# Design review: a minibinder against a Puccinia triticina RxLR effector

The starting design was an 84-residue helical minibinder, modelled with its first two helices lying against a largely helical surface of an RxLR effector protein from Puccinia triticina.

Target sequence, possibly one domain of the protein: MAEVGGDPRPAKMRKIKPQEGLKFDGSNIERFLANYELAAELDEASDYDKARQIVRFVKNGETRAVLETLEGNAPPNWSKLKAAMLSYWADVNTALFTERDIVSLVSKWVVKGGVSSVSDYHEFRKAWDPIQAYLVSKGHIESNEELKKQFY

Starting design: SFLPAWILFRFLRRTGDLALFRDLFKPFISSSELFDEFAESLESSDDDEPVSANFPAFFAVAEASGNEEAAERLRRLYRRIRSR

Predicted structure:
Amino acid sequence: MAEVGGDPRPAKMRKIKPQEGLKFDGSNIERFLANYELAAELDEASDYDKARQIVRFVKNGETRAVLETLEGNAPPNWSKLKAAMLSYWADVNTALFTERDIVSLVSKWVVKGGVSSVSDYHEFRKAWDPIQAYLVSKGHIESNEELKKQFY
Amino acid sequence: SFLPAWILFRFLRRTGDLALFRDLFKPFISSSELFDEFAESLESSDDDEPVSANFPAFFAVAEASGNEEAAERLRRLYRRIRSR
Repeated sequence: MAEVGGDPRPAKMRKIKPQEGLKFDGSNIERFLANYELAAELDEASDYDKARQIVRFVKNGETRAVLETLEGNAPPNWSKLKAAMLSYWADVNTALFTERDIVSLVSKWVVKGGVSSVSDYHEFRKAWDPIQAYLVSKGHIESNEELKKQFY
Repeated sequence: SFLPAWILFRFLRRTGDLALFRDLFKPFISSSELFDEFAESLESSDDDEPVSANFPAFFAVAEASGNEEAAERLRRLYRRIRSR
């Protein structure tokens, strides 16, 4: 019946109709969400409908995989999902991370003279960890299980 | 907490960018504090892969910098790990 932590299920669910150009590819998150919400409003979609259907408006599998990991995706909750999407893609909007981002990060540190202190290493780690987590989720670098095995 | 450096080394080896790893960690090899943390991480591991994966790169860093003290520290660490 009612799911805990999710939006209430409407008595009648509404389909949000596809539109030309209404696809999210990881860029321009605020413009995409504004257009998506307008489309949903015109189709009289509930918050439950919006949370449940947004995956069909995502252009590529990499972006979809991230969306499916966000709070508010399951159970469906639009306010949480929208906030999570804004937080994720506003912070990383210039990049779905790639292997080139690792090389870019390392190159920037090399220009600064490399890692010369424990404080430098900690700062490097703050930039490195999000890139690694994303690339592991894509299968581009070793899994968390392999990391733990080699760490311990 | 140096395990991510070992993972970064494996990635940069795979992409052919070990020079970047060397340059990133050139000052690390000169630092006693960072080296000691690295050595403890390697000695606590039962896996030979960290030894074979890390030592060529770190040894090349020490030799390229002309840092014989670092090279000797790496040789001693290598021998300790290989003898276990």

On binder helix 1, Pro4 rested against target Arg125 and Trp128, Leu8 against target Val106, Phe124 and Trp128, and Phe11 against target Glu99, Ile102 and Ile141. Binder Arg10 and Arg14 formed salt bridges with target Glu142 and Glu99, respectively. Helix 2 followed the target loop around Val115, whose backbone was hydrogen-bonded to those of binder Leu24 and Phe28.

All structures and effects of sequence changes described here were computed, not measured. Each mutant was made from, and compared with, the working design, meaning the best one up to that point.

## 1. L20T

The L20T mutant was predicted to bind worse. Leu20, on binder helix 2, had only grazed target Val103, Val106, Ser107 and Val110. The mutant could not be placed reliably on the target, so its contacts are unknown. Threonine is shorter, more polar and less suited to a helix, and may have been a poor match for this valine-rich patch. Leu20 stayed.

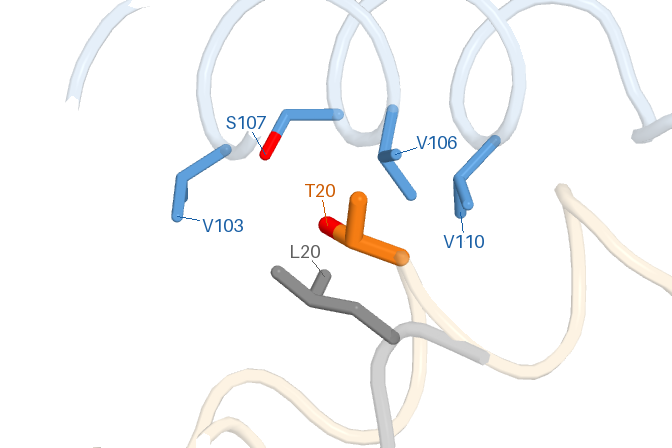
L20T overlaid on the earlier pose, with the old side chain in gray, the new in orange, and target Val103, Val106, Ser107 and Val110 in blue. Dashes in these pictures mark polar contacts in a single prediction; the discussion ignores those that don't recur across predictions.

## 2. S1G/I7K/D17A

With S1G/I7K/D17A, predicted binding moved downward. Binder Ser1 had made backbone hydrogen bonds to target Tyr121 and Arg125, binder Ile7 had leaned on target Leu147, and binder Asp17 had brushed target Val103. No dependable arrangement of the mutant complex emerged. Putting a charged lysine on the hydrophobic face of helix 1 is a plausible cause, but the changes were not tested separately. None was kept.

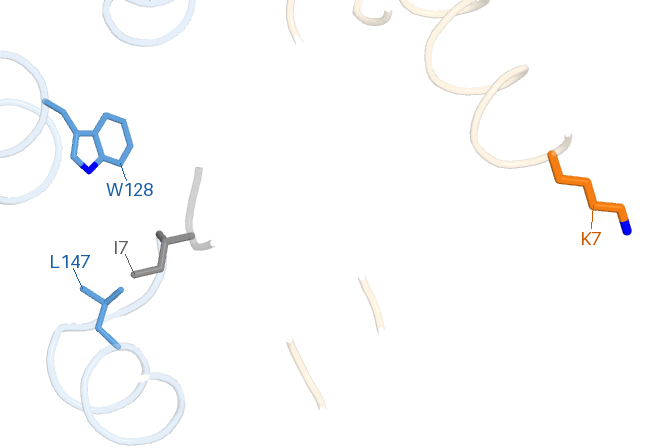
I7K overlaid on the earlier pose, beside target Trp128 and Leu147.

## 3. A60D

Following A60D, the modelled complex was more stable. Neither alanine nor aspartate at this helix 4 position made lasting contact with the target. Elsewhere, binder Ile7 shifted from target Leu147 to Asn144, which does not clearly explain the gain. The mutant became the working design.

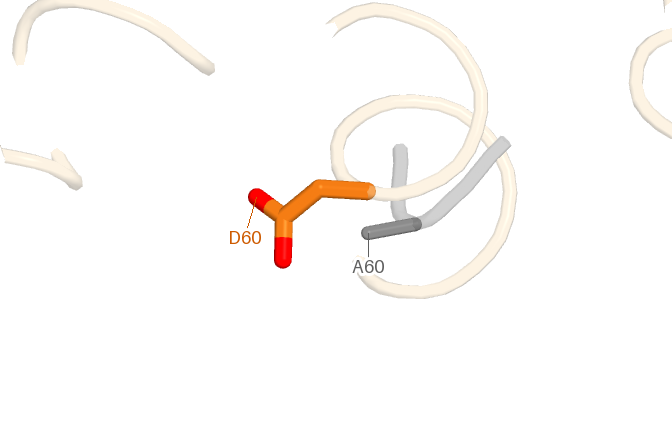
A60D with the old binder overlaid on the new pose and no target residue close enough to draw.

## 4. A5I/D17R/P50Y

Predicted binding under A5I/D17R/P50Y was improved. On binder helix 1, Ala5 had lacked a steady partner, whereas Ile5 reached target Tyr121 and Phe124. On helix 2, Arg17 lay against target Val103, which the aspartate had only brushed. On helix 4, Pro50 had skimmed target Asn144, and Tyr50 skimmed target Lys148.

Binder Pro4 also gained a backbone hydrogen bond to target Trp128, and binder Glu49 met target Lys148, while the salt bridge from binder Arg14 was absent in this model. Fuller coverage of hydrophobic surface may account for the gain, though no single change can be credited. All three were carried forward.

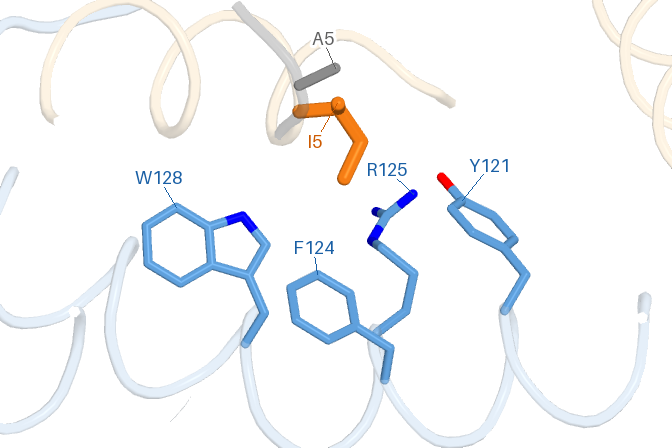
A5I beside target Tyr121, Phe124, Arg125 and Trp128.

## 5. L34F

The main point about L34F is that it strengthened the predicted interaction. Leu34, on binder helix 3, had rested against target Ser116, Ser117 and Val118, yet Phe34 kept only a light touch on Val118. Binder Phe28 gained packing against target Val115 and Ser117, as did binder Arg10 against target Glu142, while helix 1 lost contacts with target Phe124, Gln150 and Phe151. The ring may therefore have helped indirectly, by reseating its neighbours. Phe34 joined the working design.

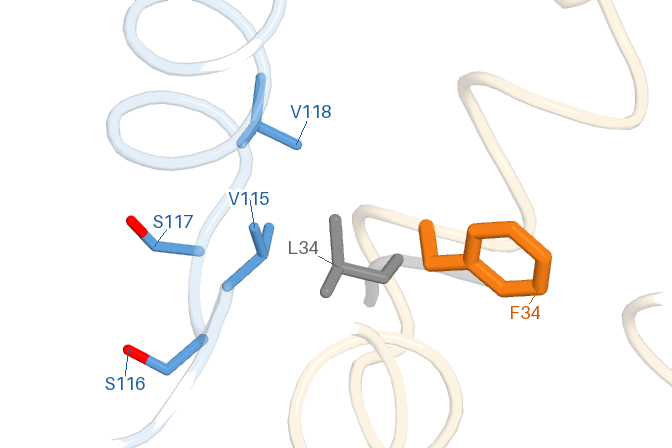
L34F beside target Val115, Ser116, Ser117 and Val118.

## 6. L3A/E37F/S44A

Here L3A/E37F/S44A kept predicted binding about steady. Binder Ala3 replaced the leucine's packing against target Asn144 with a backbone hydrogen bond. On helix 3, Phe37 exchanged the glutamate's hydrogen bond to target His122 for packing against target Val118, Tyr121 and His122. Binder position 44 remained out of contact. Gains and losses may have cancelled, and the changes were not adopted.

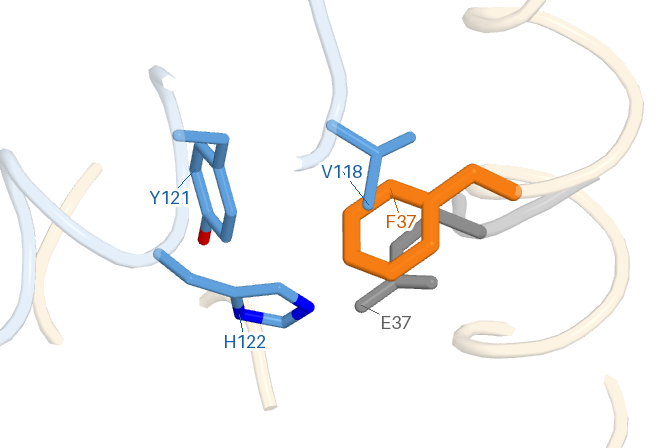
E37F beside target Val118, Tyr121 and His122.

## 7. S41A

The S41A mutant was predicted to bind far worse. Neither residue at this helix 3 position held a target contact, but binder Glu33 and Glu37 lost their hydrogen bonds to target Val118 and His122, and binder Arg10 lost its packing against target Glu142. The serine hydroxyl may have helped position helix 3 from within the binder. Ser41 was retained.

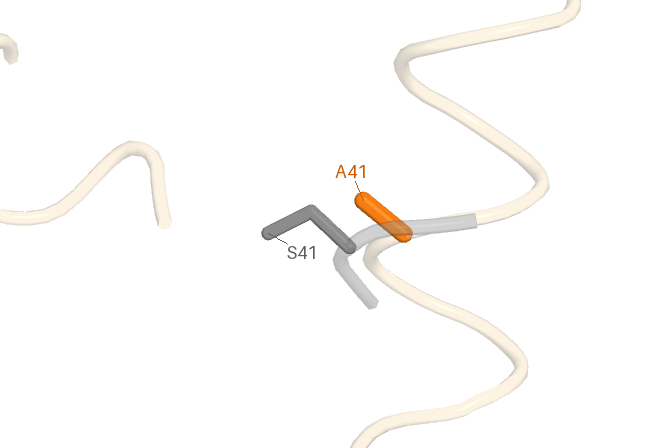
S41A, with no target residue near enough to show.

## 8. F2W/P4V/W6L

With F2W/P4V/W6L, predicted binding moved sharply downward. Binder Trp2 lost the phenylalanine's contact with target Tyr121. Binder Trp6 had lain against target Leu147, whereas Leu6 merely grazed target Asn144. Binder Val4 kept the proline's contacts and added packing against target Trp128 and Gln132. Further away, binder Pro27 lost touch with target Gly114 and Val115. Lost aromatic packing or an altered start to helix 1 could be responsible. The mutant was dropped.

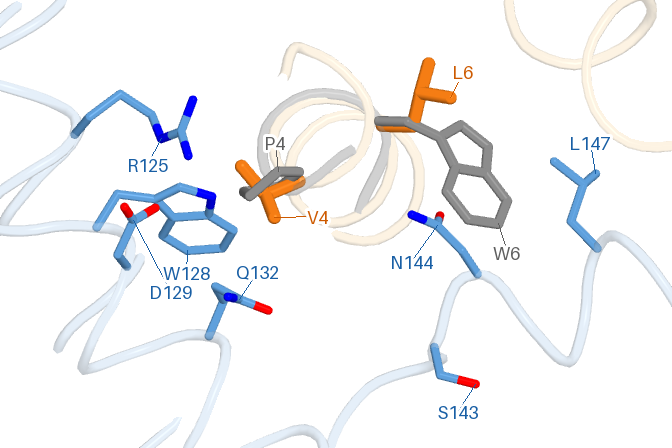
P4V/W6L among target residues including Arg125, Trp128, Gln132, Asn144 and Leu147.

## 9. E49D

Following E49D, the modelled complex was about equally stable. Glu49, on binder helix 4, had rested against target Lys148, while the shorter aspartate kept the charge but had no persistent partner. That contact apparently contributed little. The working design kept Glu49.

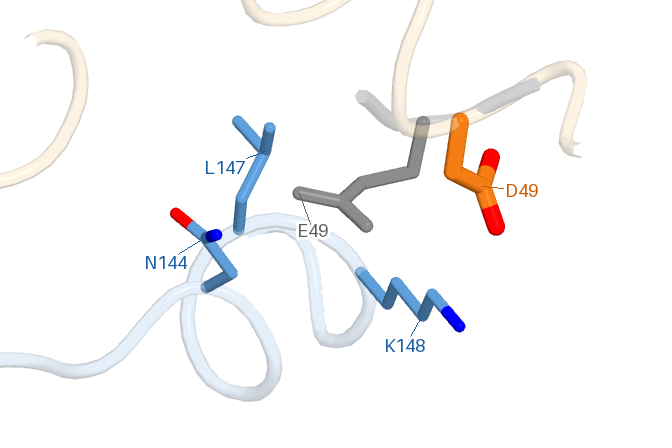
E49D near target Asn144, Leu147 and Lys148.

## 10. F28Y

Predicted binding under F28Y was severely impaired. On binder helix 2, Tyr28 kept the backbone hydrogen bond to target Val115 and the packing against target Val115, Ser117, Val118 and Tyr121, and even added target Ser116. However, binder Glu33 lost both its hydrogen bond and its packing with target Val118, and binder Arg10 lost packing against target Glu142. Accommodating the extra hydroxyl may have shifted the binder, at a cost that new contacts did not repay. Phe28 stayed.

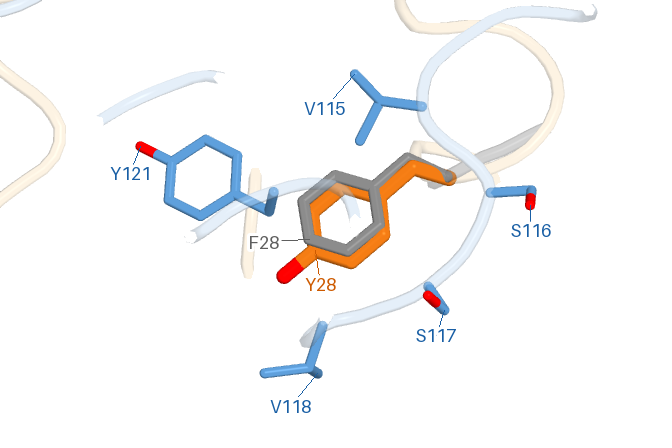
F28Y beside target Val115, Ser116, Ser117, Val118 and Tyr121.

## 11. D47Y

D47Y left the predicted interaction essentially alone. Asp47, in a binder loop, had formed a salt bridge with target Lys148, and Tyr47 made no lasting contact. Salt bridges at an interface's edge often add little because water competes for both charges, which may have applied here. The change was not kept.

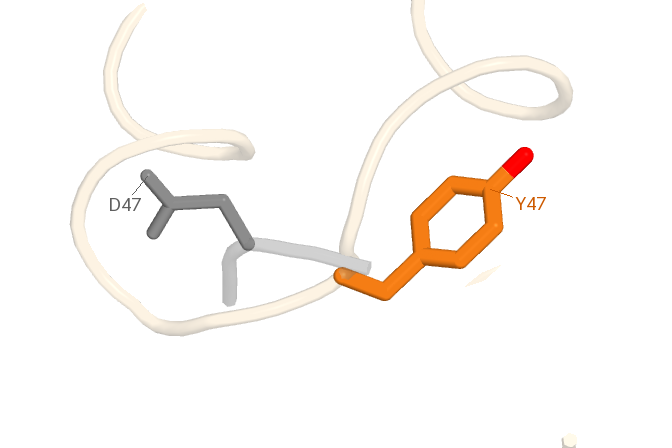
D47Y with the old binder overlaid on the new pose and no target residue within drawing range.

## 12. R10L/R14Y/F28Y

Here R10L/R14Y/F28Y greatly lowered predicted binding. Binder Arg10 had formed a salt bridge with target Glu142 and hydrogen bonds to the backbone of target Glu142 and Ser143, whereas Leu10 lay against target Leu147 and Phe151. Binder Arg14, again paired with target Glu99 in the working design, gave way to a tyrosine that engaged target Gln150. Binder Tyr28 kept the phenylalanine's contacts.

Losing charge complementarity may have hurt, but F28Y alone had already caused a large drop, so the arginines' contribution remains unresolved. The mutant was set aside.

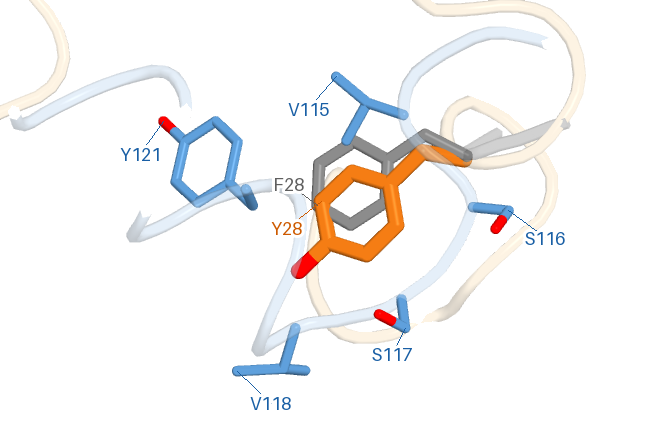
F28Y within the triple mutant, beside target Val115, Ser116, Ser117, Val118 and Tyr121.

## 13. L24P

The L24P mutant was expected to bind far worse. Binder Leu24 had nestled among target Val106, Trp109, Val115 and Phe124 while sharing a backbone hydrogen bond with Val115. The mutant's placement was too uncertain to assign contacts. Proline lacks both leucine's reach and the amide hydrogen a helix relies on, so it probably distorted helix 2 and left the pocket poorly filled. Leu24 stayed.

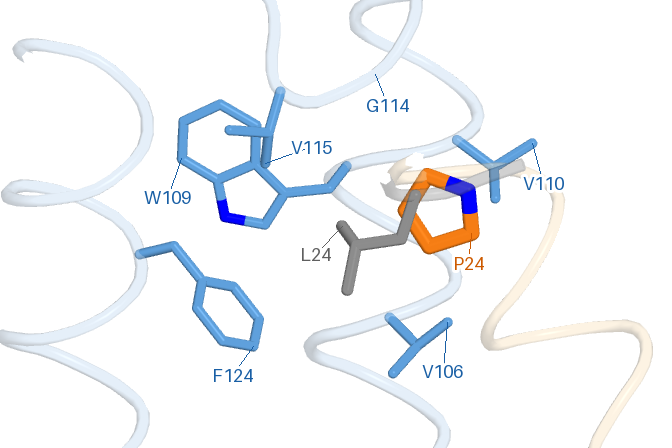
L24P with target Val106, Trp109, Val110, Gly114, Val115 and Phe124.

## 14. L24F/F25E/F28W

With L24F/F25E/F28W, predicted binding fell steeply. On binder helix 2, Phe24 kept the leucine's partners, and Trp28 exchanged target Val118 for Ser116. Binder Phe25 had covered target Val115 and Tyr121, whereas Glu25 scarcely reached Val115. The hydrogen bonds from binder Glu33 and Glu37 also disappeared. A charge beside hydrophobic surface, crowding by larger rings, or both could explain the fall. None of the changes was kept.

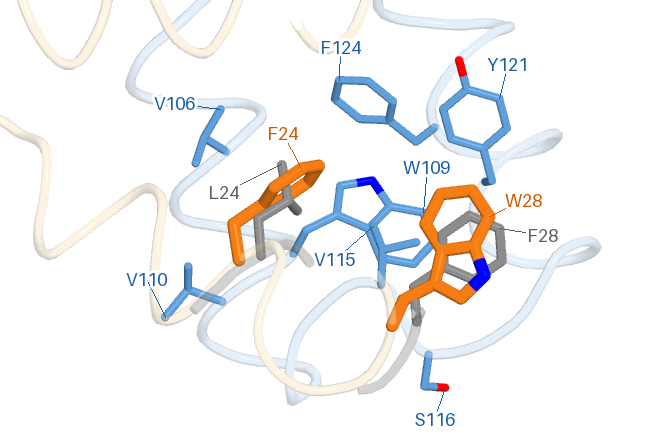
L24F/F28W among target residues including Trp109, Val115, Tyr121 and Phe124.

## 15. E33I

Following E33I, the modelled complex was much less stable. Ile33, on binder helix 3, still touched target Val118, but its side chain could not hydrogen-bond to that residue's backbone as glutamate had. The bond from binder Glu37 to target His122 went too. Target Val118 begins a helix, where free backbone amides welcome a carboxylate, so Glu33 probably served as a cap. It was retained.

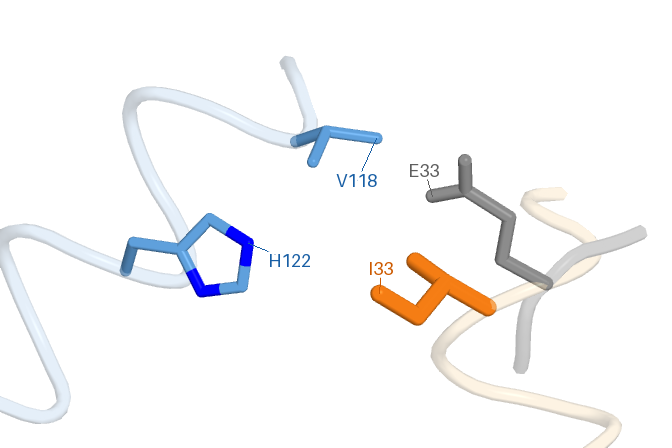
E33I with the old binder overlaid on the new pose, beside target Val118 and His122.

## 16. P4I

Predicted binding under P4I was strongly impaired. Like valine before it, binder Ile4 kept the proline's contacts with target Arg125 and Trp128 and added packing against target Trp128 and Gln132. Across the interface, binder Phe28 lost target Ser117 and Val118, and binder Glu33 lost its hydrogen bond. Proline suits the start of a helix, and both branched replacements may have changed how the whole binder sat. Pro4 stayed.

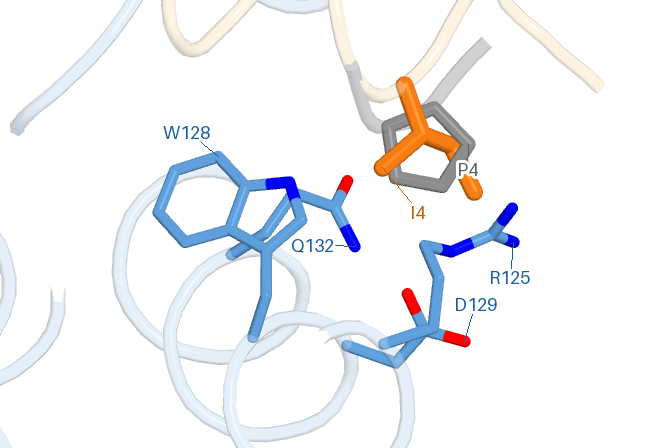
P4I beside target Arg125, Trp128, Asp129 and Gln132.

## 17. F11R/L20Y/A53G

F11R/L20Y/A53G greatly weakened the predicted interaction. Binder Phe11 had lain against target Glu99, Ile102 and Ile141, binder Leu20 had met target Val106, and binder Ala53 had brushed target Leu147. The mutant found no trustworthy position on the target. A charged arginine facing the isoleucines is a reasonable suspect, though the bulkier tyrosine or a glycine loosening helix 4 could also have contributed. The mutant was rejected.

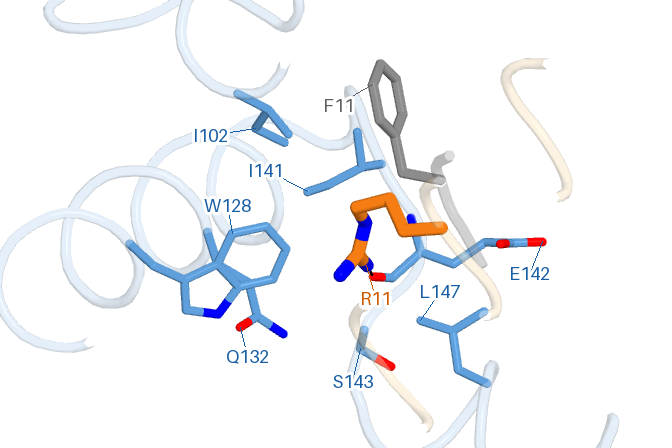
F11R among target residues including Ile102, Trp128, Ile141 and Glu142.

## The final design and what the target favors

The best design came from mutant 5 and carried A5I/D17R/L34F/P50Y/A60D. It was predicted to bind far better than the start, with a confidently modelled interface.

Final design: SFLPIWILFRFLRRTGRLALFRDLFKPFISSSEFFDEFAESLESSDDDEYVSANFPAFFDVAEASGNEEAAERLRRLYRRIRSR

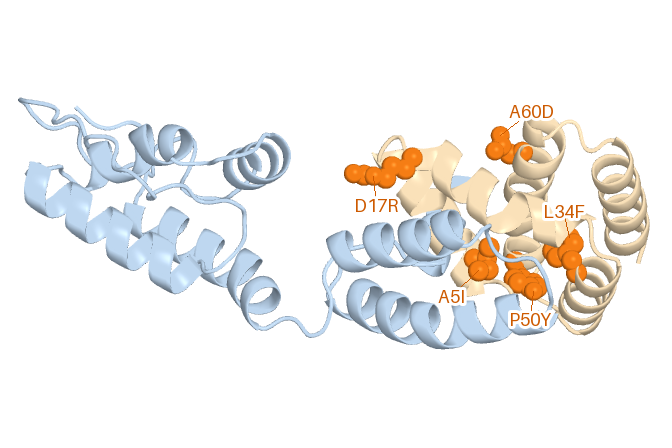
The final complex, with the target in pale blue, the binder in pale orange and side chains that differ from the start as orange spheres.

The predictions favor a hydrophobic binder face, with Leu8, Phe11, Leu20 and Leu24 covering the surface around target Ile102, Val106, Trp109 and Phe124, and binder Phe25 and Phe28 meeting target Val115 and Tyr121. Single changes support keeping proline at binder position 4, leucine at 20 and 24, phenylalanine at 28, and a hydrogen-bonding glutamate at 33. Binder Phe34, Ser41 and Asp60 were favored despite little or no direct contact, and Ile5, Arg17 and Tyr50 were favored as a group.

Binder Arg10 and Arg14 complement the target's glutamates, though neither was tested alone, while binder positions 47 and 49 tolerated the changes tried. The predictions argue against proline at 24, branched residues at 4, larger rings at 28 and, less certainly, new charges on the hydrophobic face. They give little reason to add local packing when it comes at the expense of the binder's fit along target Val115 to Val118.